How do you grip a surface where aromatic rings and prolines lie beside exposed backbone and charged side chains? This site on the bacterial ThiamineS protein poses that problem for a 94-residue minibinder, which must cover greasy patches without stranding polar groups away from water. All structures and binding effects here are computed from models of the complex, not measured.

Target sequence: MGTIELRGFGPLQKKLLEKGYSFPATVEIEENLTGYALLERLDISKNQVEAVFINGIVEGLSHPISPGDRVALLPPGTPGPYRVFLGIIQKKES

Starting binder: QSFFAPFGPYQSKKFKDMMFEALDAPRKGTMSRNIRRGFLSLKSPELRRKFVAFMRNMLRREIKKEKDPDVKKRLKKALRIFNKTMKKVYKELQ

Here is the predicted structure of the unmutated complex.
């Protein structure tokens, strides 16, 4: 049991604000939920999120999120060279 | 669509926010790790050279047009990290 610091980028920022979350938000979680489980709790469609930053590292939505993490939700549509710079090239679910 | 083909302006703020998530990470070297991961996924030496040139030119352009001195300073740091990362990676590939 603990909290994470959560941000959404692009259209996800507006969506989170509309749901009553601040930027950044403090979100209570149980231990070691996935990005998919977090999105379900936030009532955000997985189709609106391509990947997550977990403490600055881009991971897939199956990667575990733990209390104390800094989490950012990345929308789809990042152009090719920027995707390479950010390390998003591998977006296959695992 | 081509990897480097002209496309509409990328939202400058959105890319900066996503790039800065790695720059602001508590663990040192996070941005360098992300860049290396993306760069090594490019299998063509020609594509790799084009990527490096594209990103250097883009970051220099963003630095020049940026009016906020704090953001400008962080962009300069990102360019230094990019250049250092590329030098190290190319040395390792020899």

Each trial makes one swap in the binder and is compared with the running best, initially the starting binder. Only swaps that improve on it are carried forward.

## Trial 1: I35T

Would I35T be expected to hurt how this binder sticks to the target?

Result: No, likely no real effect. In helix 2, isoleucine rests against target F85, whereas threonine hydrogen-bonds to that residue's backbone. Binder T30 and R33 also reach target I57. The new contacts may offset the lost packing, and I35 stays.

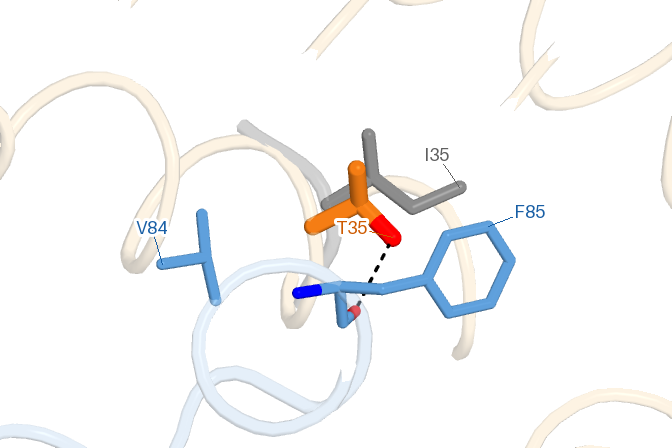
I35T beside target V84 and F85, with the old side chain gray, the new one orange and target residues blue. Only one of the repeated predictions is pictured each time, with dashes for its possible hydrogen bonds; the text goes by what most predictions agree on, which may be fewer bonds.

## Trial 2: F7V

Does F7V improve predicted recognition of the target?

Result: Yes, modelled recognition improves, and this variant becomes the running best. The loop phenylalanine touches target Y82; valine keeps that contact and adds target P79. Binder Q11, K14 and T30 also meet target P79, P75 and I57, respectively. A compact nonpolar side chain may let the loop settle more closely.

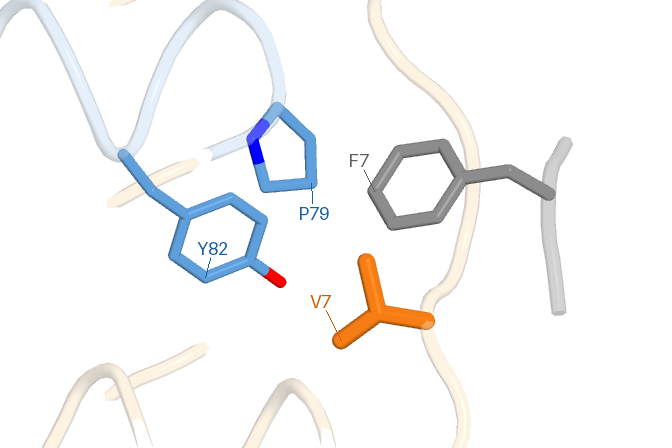
F7V near target P79 and Y82, with the old binder laid onto the new pose.

## Trial 3: F15A

Is F15A predicted to be affinity-enhancing, affinity-reducing or neutral?

Result: Affinity-reducing, in the model. From helix 1, phenylalanine spans target Y82, F85 and L86, while alanine reaches only Y82. A methyl group probably leaves too much of this hydrophobic patch uncovered.

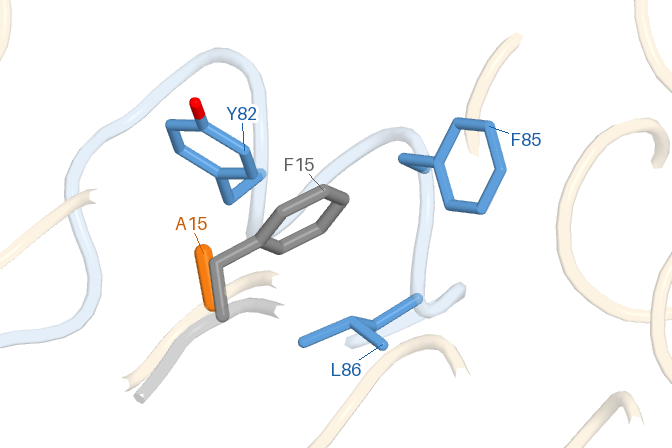
F15A with target Y82, F85 and L86.

## Trial 4: M18S

Does M18S make this a weaker binder in the model?

Result: Yes, it is predicted to be far weaker. The helix 1 methionine bridges F9 and L74 on the target's strands and L86 on its helix. Serine retains only F9, and the binder shifts its pose. A short polar side chain seems unable to fill this greasy space.

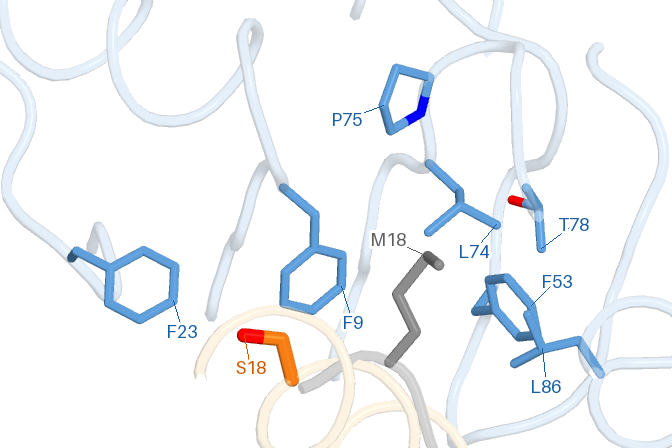
M18S among target residues including F9, F53, L74 and L86.

## Trial 5: G38F

Would G38F hurt the binder's predicted hold on the target?

Result: Yes, it is predicted to hurt badly. This helix 2 glycine only grazes target V84 and G87. Phenylalanine presses against V84, but contacts elsewhere rearrange: binder F4 loses target P81, and binder F15 loses target F85. The ring may act as a wedge where the proteins need to approach closely.

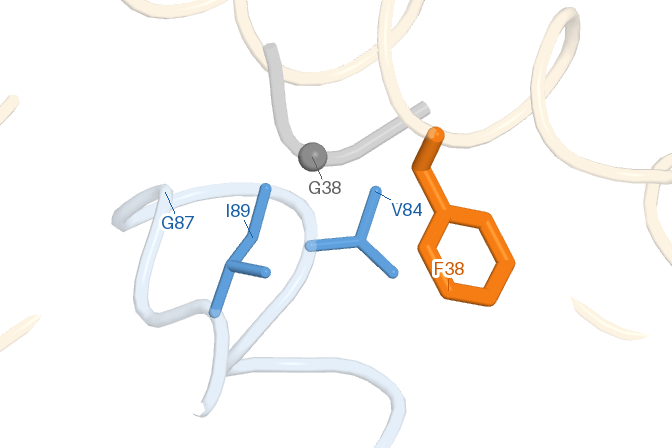
G38F beside target V84, G87 and I89.

## Trial 6: N34G

Does N34G confer better modelled recognition of the target?

Result: No, predicted recognition worsens. The helix 2 asparagine hydrogen-bonds to the backbone of target G56 and V58, while glycine merely brushes the target from V84 to G87. Removing the amide likely deprives those backbone groups of a well-placed partner.

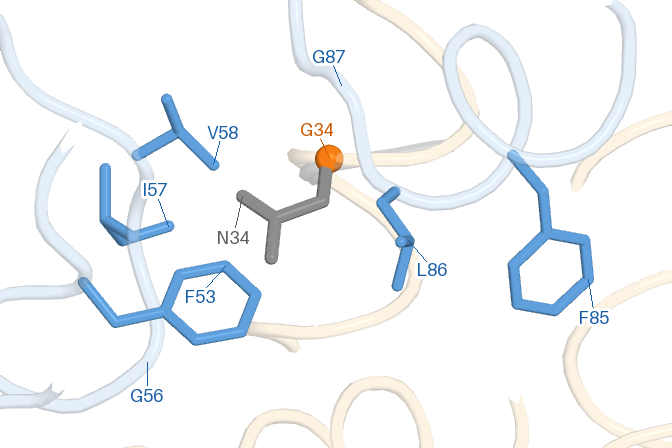
N34G with target G56, I57, V58 and nearby residues.

## Trial 7: E21L

Would the model class E21L as affinity-enhancing, affinity-reducing or neutral?

Result: Affinity-reducing, by prediction. The helix 1 glutamate lies against target F9, F53 and A72 and forms a salt bridge with target R70. Leucine keeps the aromatic contacts but loses A72 and the bridge. Hydrophobic contact alone apparently cannot replace the charge pairing.

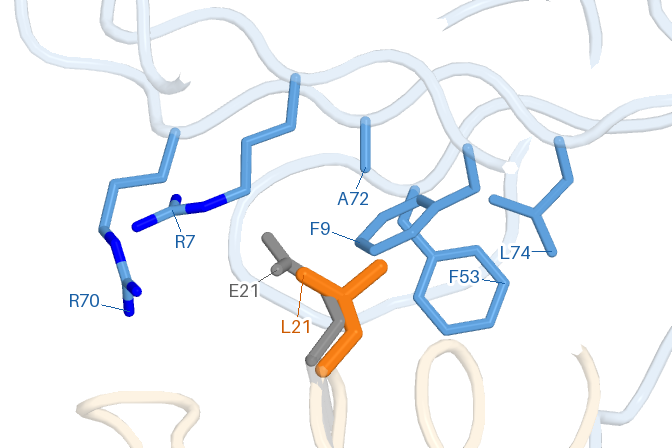
E21L among target residues including F9, F53, R70 and A72.

## Trial 8: V7N

Is V7N expected to make this a weaker binder?

Result: Yes, predicted binding weakens. The loop valine nestles against target P79 and Y82, whereas asparagine finds no lasting contact. The side chains are similar in size, which suggests that these rings prefer a nonpolar neighbour.

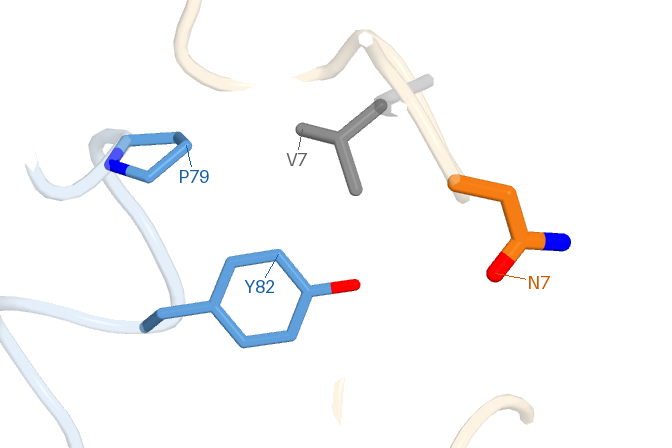
V7N beside target P79 and Y82.

## Trial 9: F15Y

Would F15Y hurt how the modelled binder sticks?

Result: Yes, a large loss is predicted. Phenylalanine in helix 1 covers target Y82, F85 and L86. Tyrosine keeps Y82 but trades the others for target T78 and P79. Its hydroxyl may be hard to bury, steering the ring away from the hydrophobic patch.

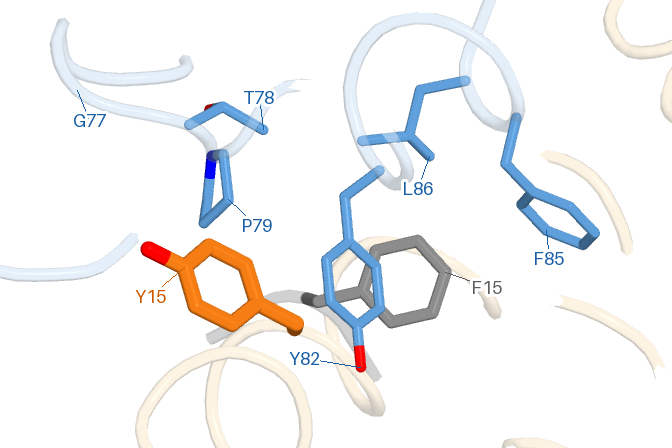
F15Y with target residues including T78, P79, Y82, F85 and L86.

## Trial 10: D17N

Does D17N improve computed recognition of the target?

Result: No, recognition is predicted to worsen. Aspartate and asparagine both lean on target F9 from helix 1, and no other contact changes. Losing the negative charge may matter, but the contacts do not explain the result.

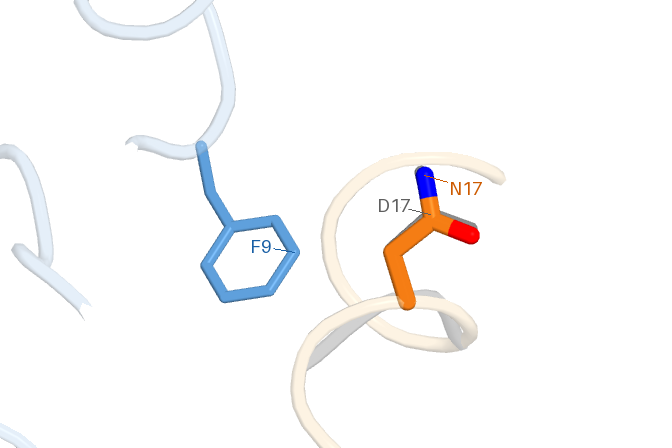
D17N beside target F9.

## Trial 11: F15R

Should F15R be expected to enhance affinity, reduce it or leave it alone?

Result: It is predicted to reduce affinity. Arginine touches and hydrogen-bonds to target Y82, but gives up phenylalanine's contacts with target F85 and L86. Alanine and tyrosine lose these too, suggesting that covering them is a central job of this helix 1 position.

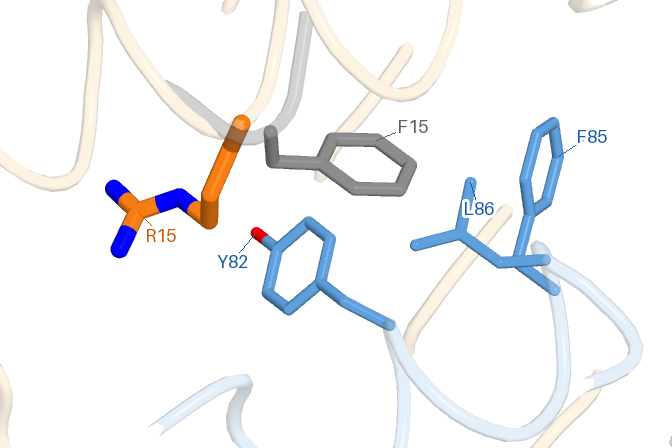
F15R with target Y82, F85 and L86.

## Trial 12: T30W

Does T30W weaken predicted binding?

Result: Yes, the modelled binder is much weaker. Threonine in helix 2 sits against target G56 and I57. Tryptophan, despite its size, touches only G56, and binder K14 and L59 lose their contacts with target P75 and F85. There is probably too little room for so large a ring beside this target loop.

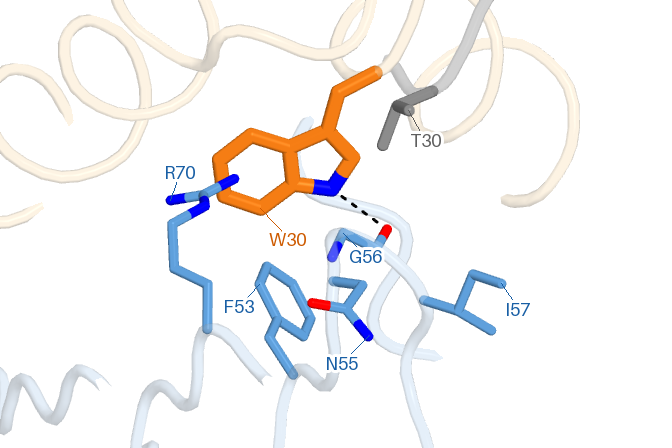
T30W near target N55, G56, I57 and their neighbours.

## Trial 13: R33I

Would R33I be expected to hurt the binder's grip?

Result: No, it is predicted to help, and it joins F7V in the running best. Both side chains contact target I57 from helix 2. After the swap, binder N34 also meets I57, although binder K14 loses target P75 and binder D24 loses its backbone hydrogen bond to target R70. A shorter, uncharged residue may better suit the nonpolar I57.

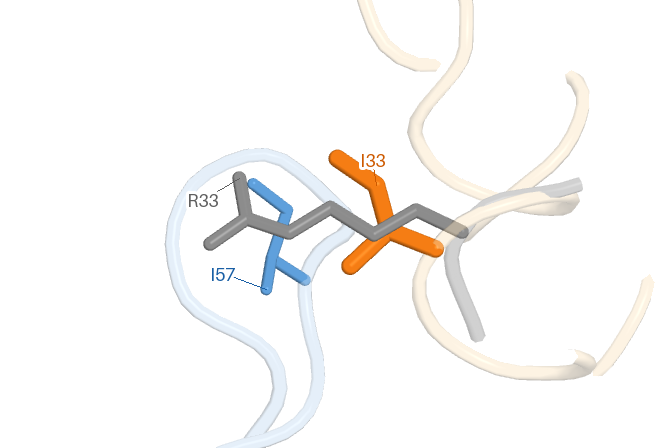
R33I beside target I57.

## Trial 14: T30A

Does T30A confer improved recognition in the model?

Result: Yes, predicted recognition improves, and the running best becomes F7V/T30A/R33I. Alanine keeps threonine's contact with target G56 but drops target I57, while binder R27 gains target N55. Together with the tryptophan result, this suggests that a small side chain helps helix 2 fit against the target loop. Alanine also tends to stabilize helices.

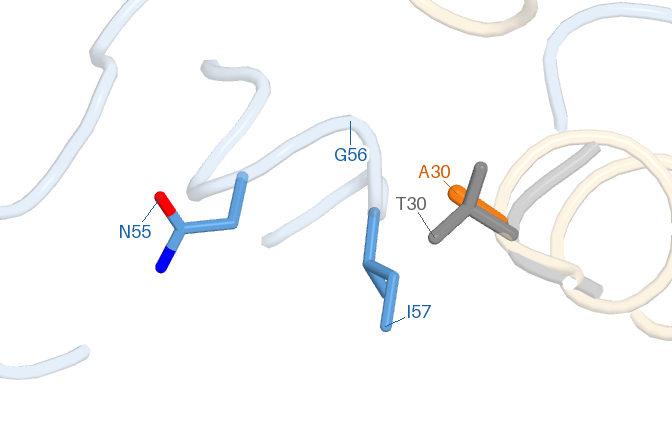
T30A with target N55, G56 and I57.

## Trial 15: A5I

Is the computed effect of A5I affinity-enhancing, affinity-reducing or neutral?

Result: Neutral, by prediction, so A5 stays. Either side chain at this loop position only skims target Y82. The added hydrophobic bulk presumably finds little to cover.

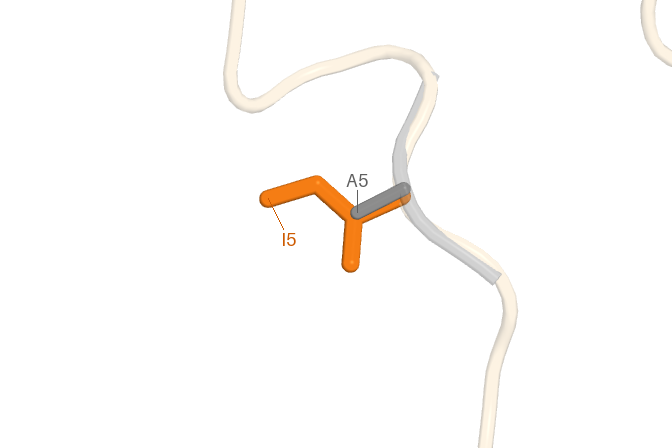
A5I, with no target residue close enough to be drawn.

## Trial 16: E21R

Does E21R make this a weaker binder by prediction?

Result: Yes, far weaker in the model. In the running best, this helix 1 glutamate forms salt bridges with target R7 and R70. Arginine still touches target F9 and A72, but brings its positive charge close to those target arginines. Replacing attraction with repulsion would explain a steeper loss than leucine causes.

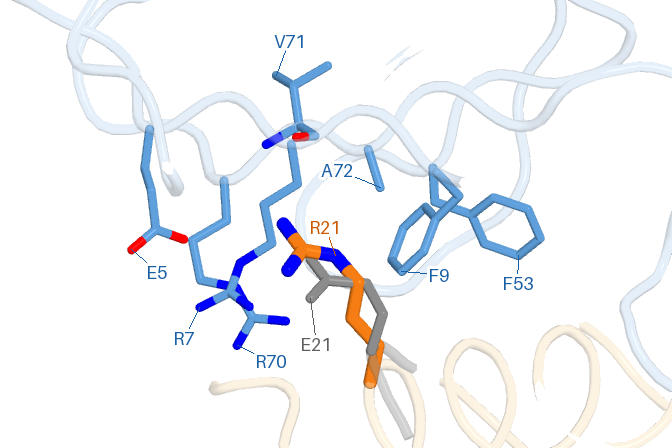
E21R among target residues including R7, F9, R70 and A72.

## Trial 17: I33Q

Would I33Q hurt how well this binder is predicted to stick?

Result: No, little effect is expected, and I33 stays. Glutamine lies against target I57 as isoleucine does, and binder A30 also picks up that contact. Since a polar residue serves about as well here in helix 2, the benefit of R33I may come more from removing arginine than from adding hydrophobicity.

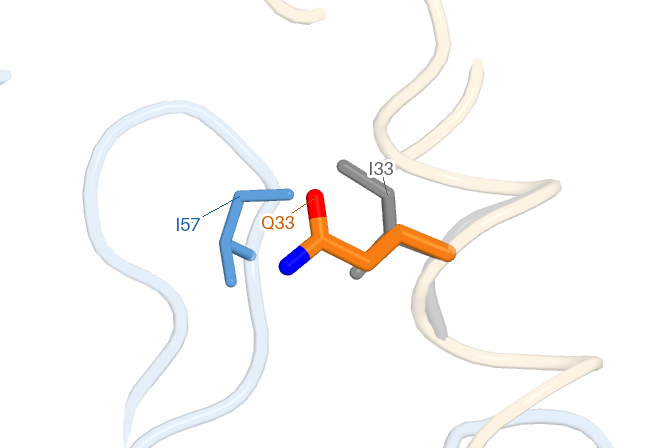
I33Q beside target I57.

## Trial 18: N34L

Is N34L predicted to improve recognition of the target?

Result: No, modelled recognition worsens sharply. Leucine keeps asparagine's packing against target I57 and V58 and adds target F85, but loses the hydrogen bonds to the backbone of target G56 and V58. As with glycine, helix 2 seems to miss the amide, and leucine may also shield the unpaired backbone from water.

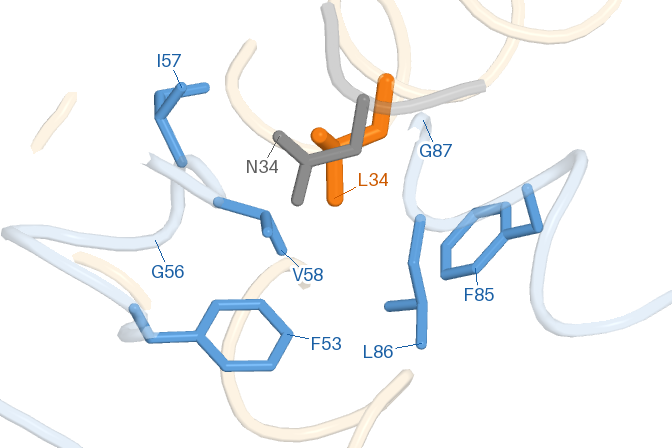
N34L among target residues including G56, I57, V58 and F85.

## Trial 19: L42I

Does the model class L42I as affinity-enhancing, affinity-reducing or neutral?

Result: Neutral in the prediction, so L42 stays. Both isomers touch target V84 from a binder loop, and binder Q11 regains target P79. This hydrophobic contact appears to tolerate either branching pattern.

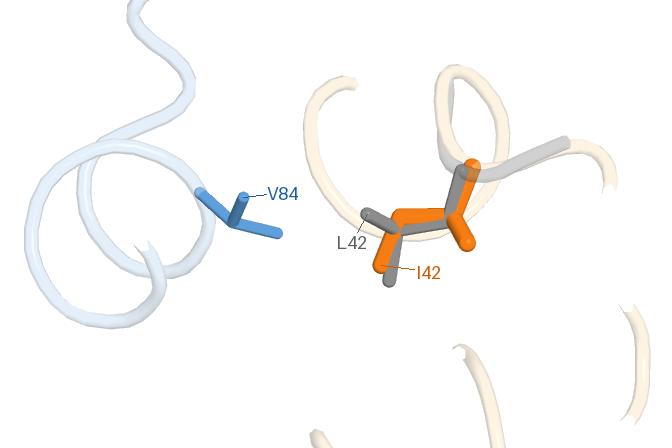
L42I beside target V84.

## Which design ranks highest?

The overall best is F7V/T30A/R33I, which is predicted to bind far better than the start, with a confidently modelled interface.

Final binder: QSFFAPVGPYQSKKFKDMMFEALDAPRKGAMSINIRRGFLSLKSPELRRKFVAFMRNMLRREIKKEKDPDVKKRLKKALRIFNKTMKKVYKELQ

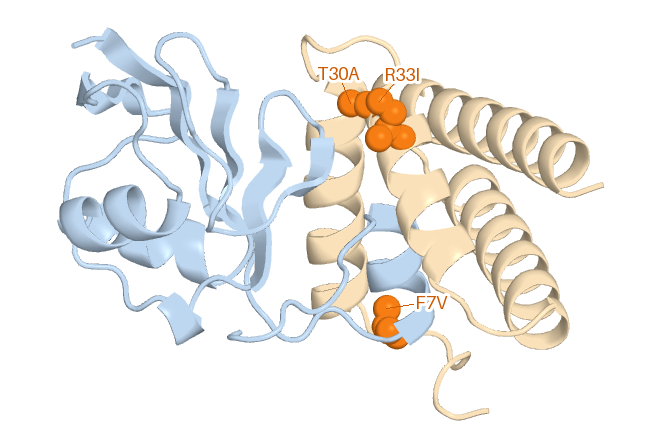
The final complex, with the target pale blue, the binder pale orange and the F7V/T30A/R33I side chains as orange spheres.

## What does this target want from a binder?

The predictions favor a hydrophobic centre with well-placed polar partners beside it. Binder F15 covers target Y82, F85 and L86, and binder M18 links target F9, L74 and L86. Binder F51, F54, M55 and M58 also line the target helix bearing P81, Y82 and F85, though no trial tests them. The favored polar partners are glutamate at binder position 21, facing target R7 and R70, and asparagine at 34, bonding to the backbone of target G56 and V58. Aspartate outranks asparagine at 17 for reasons that remain unclear.

Around these anchors, the models prefer a compact nonpolar residue at binder position 7, a small one at 30, isoleucine or glutamine at 33, and glycine over phenylalanine at 38. They disfavor bulky rings at 30 or 38, short polar side chains at 7 or 18, loss of the amide at 34, loss or reversal of the charge at 21, and even an added hydroxyl on the ring at 15.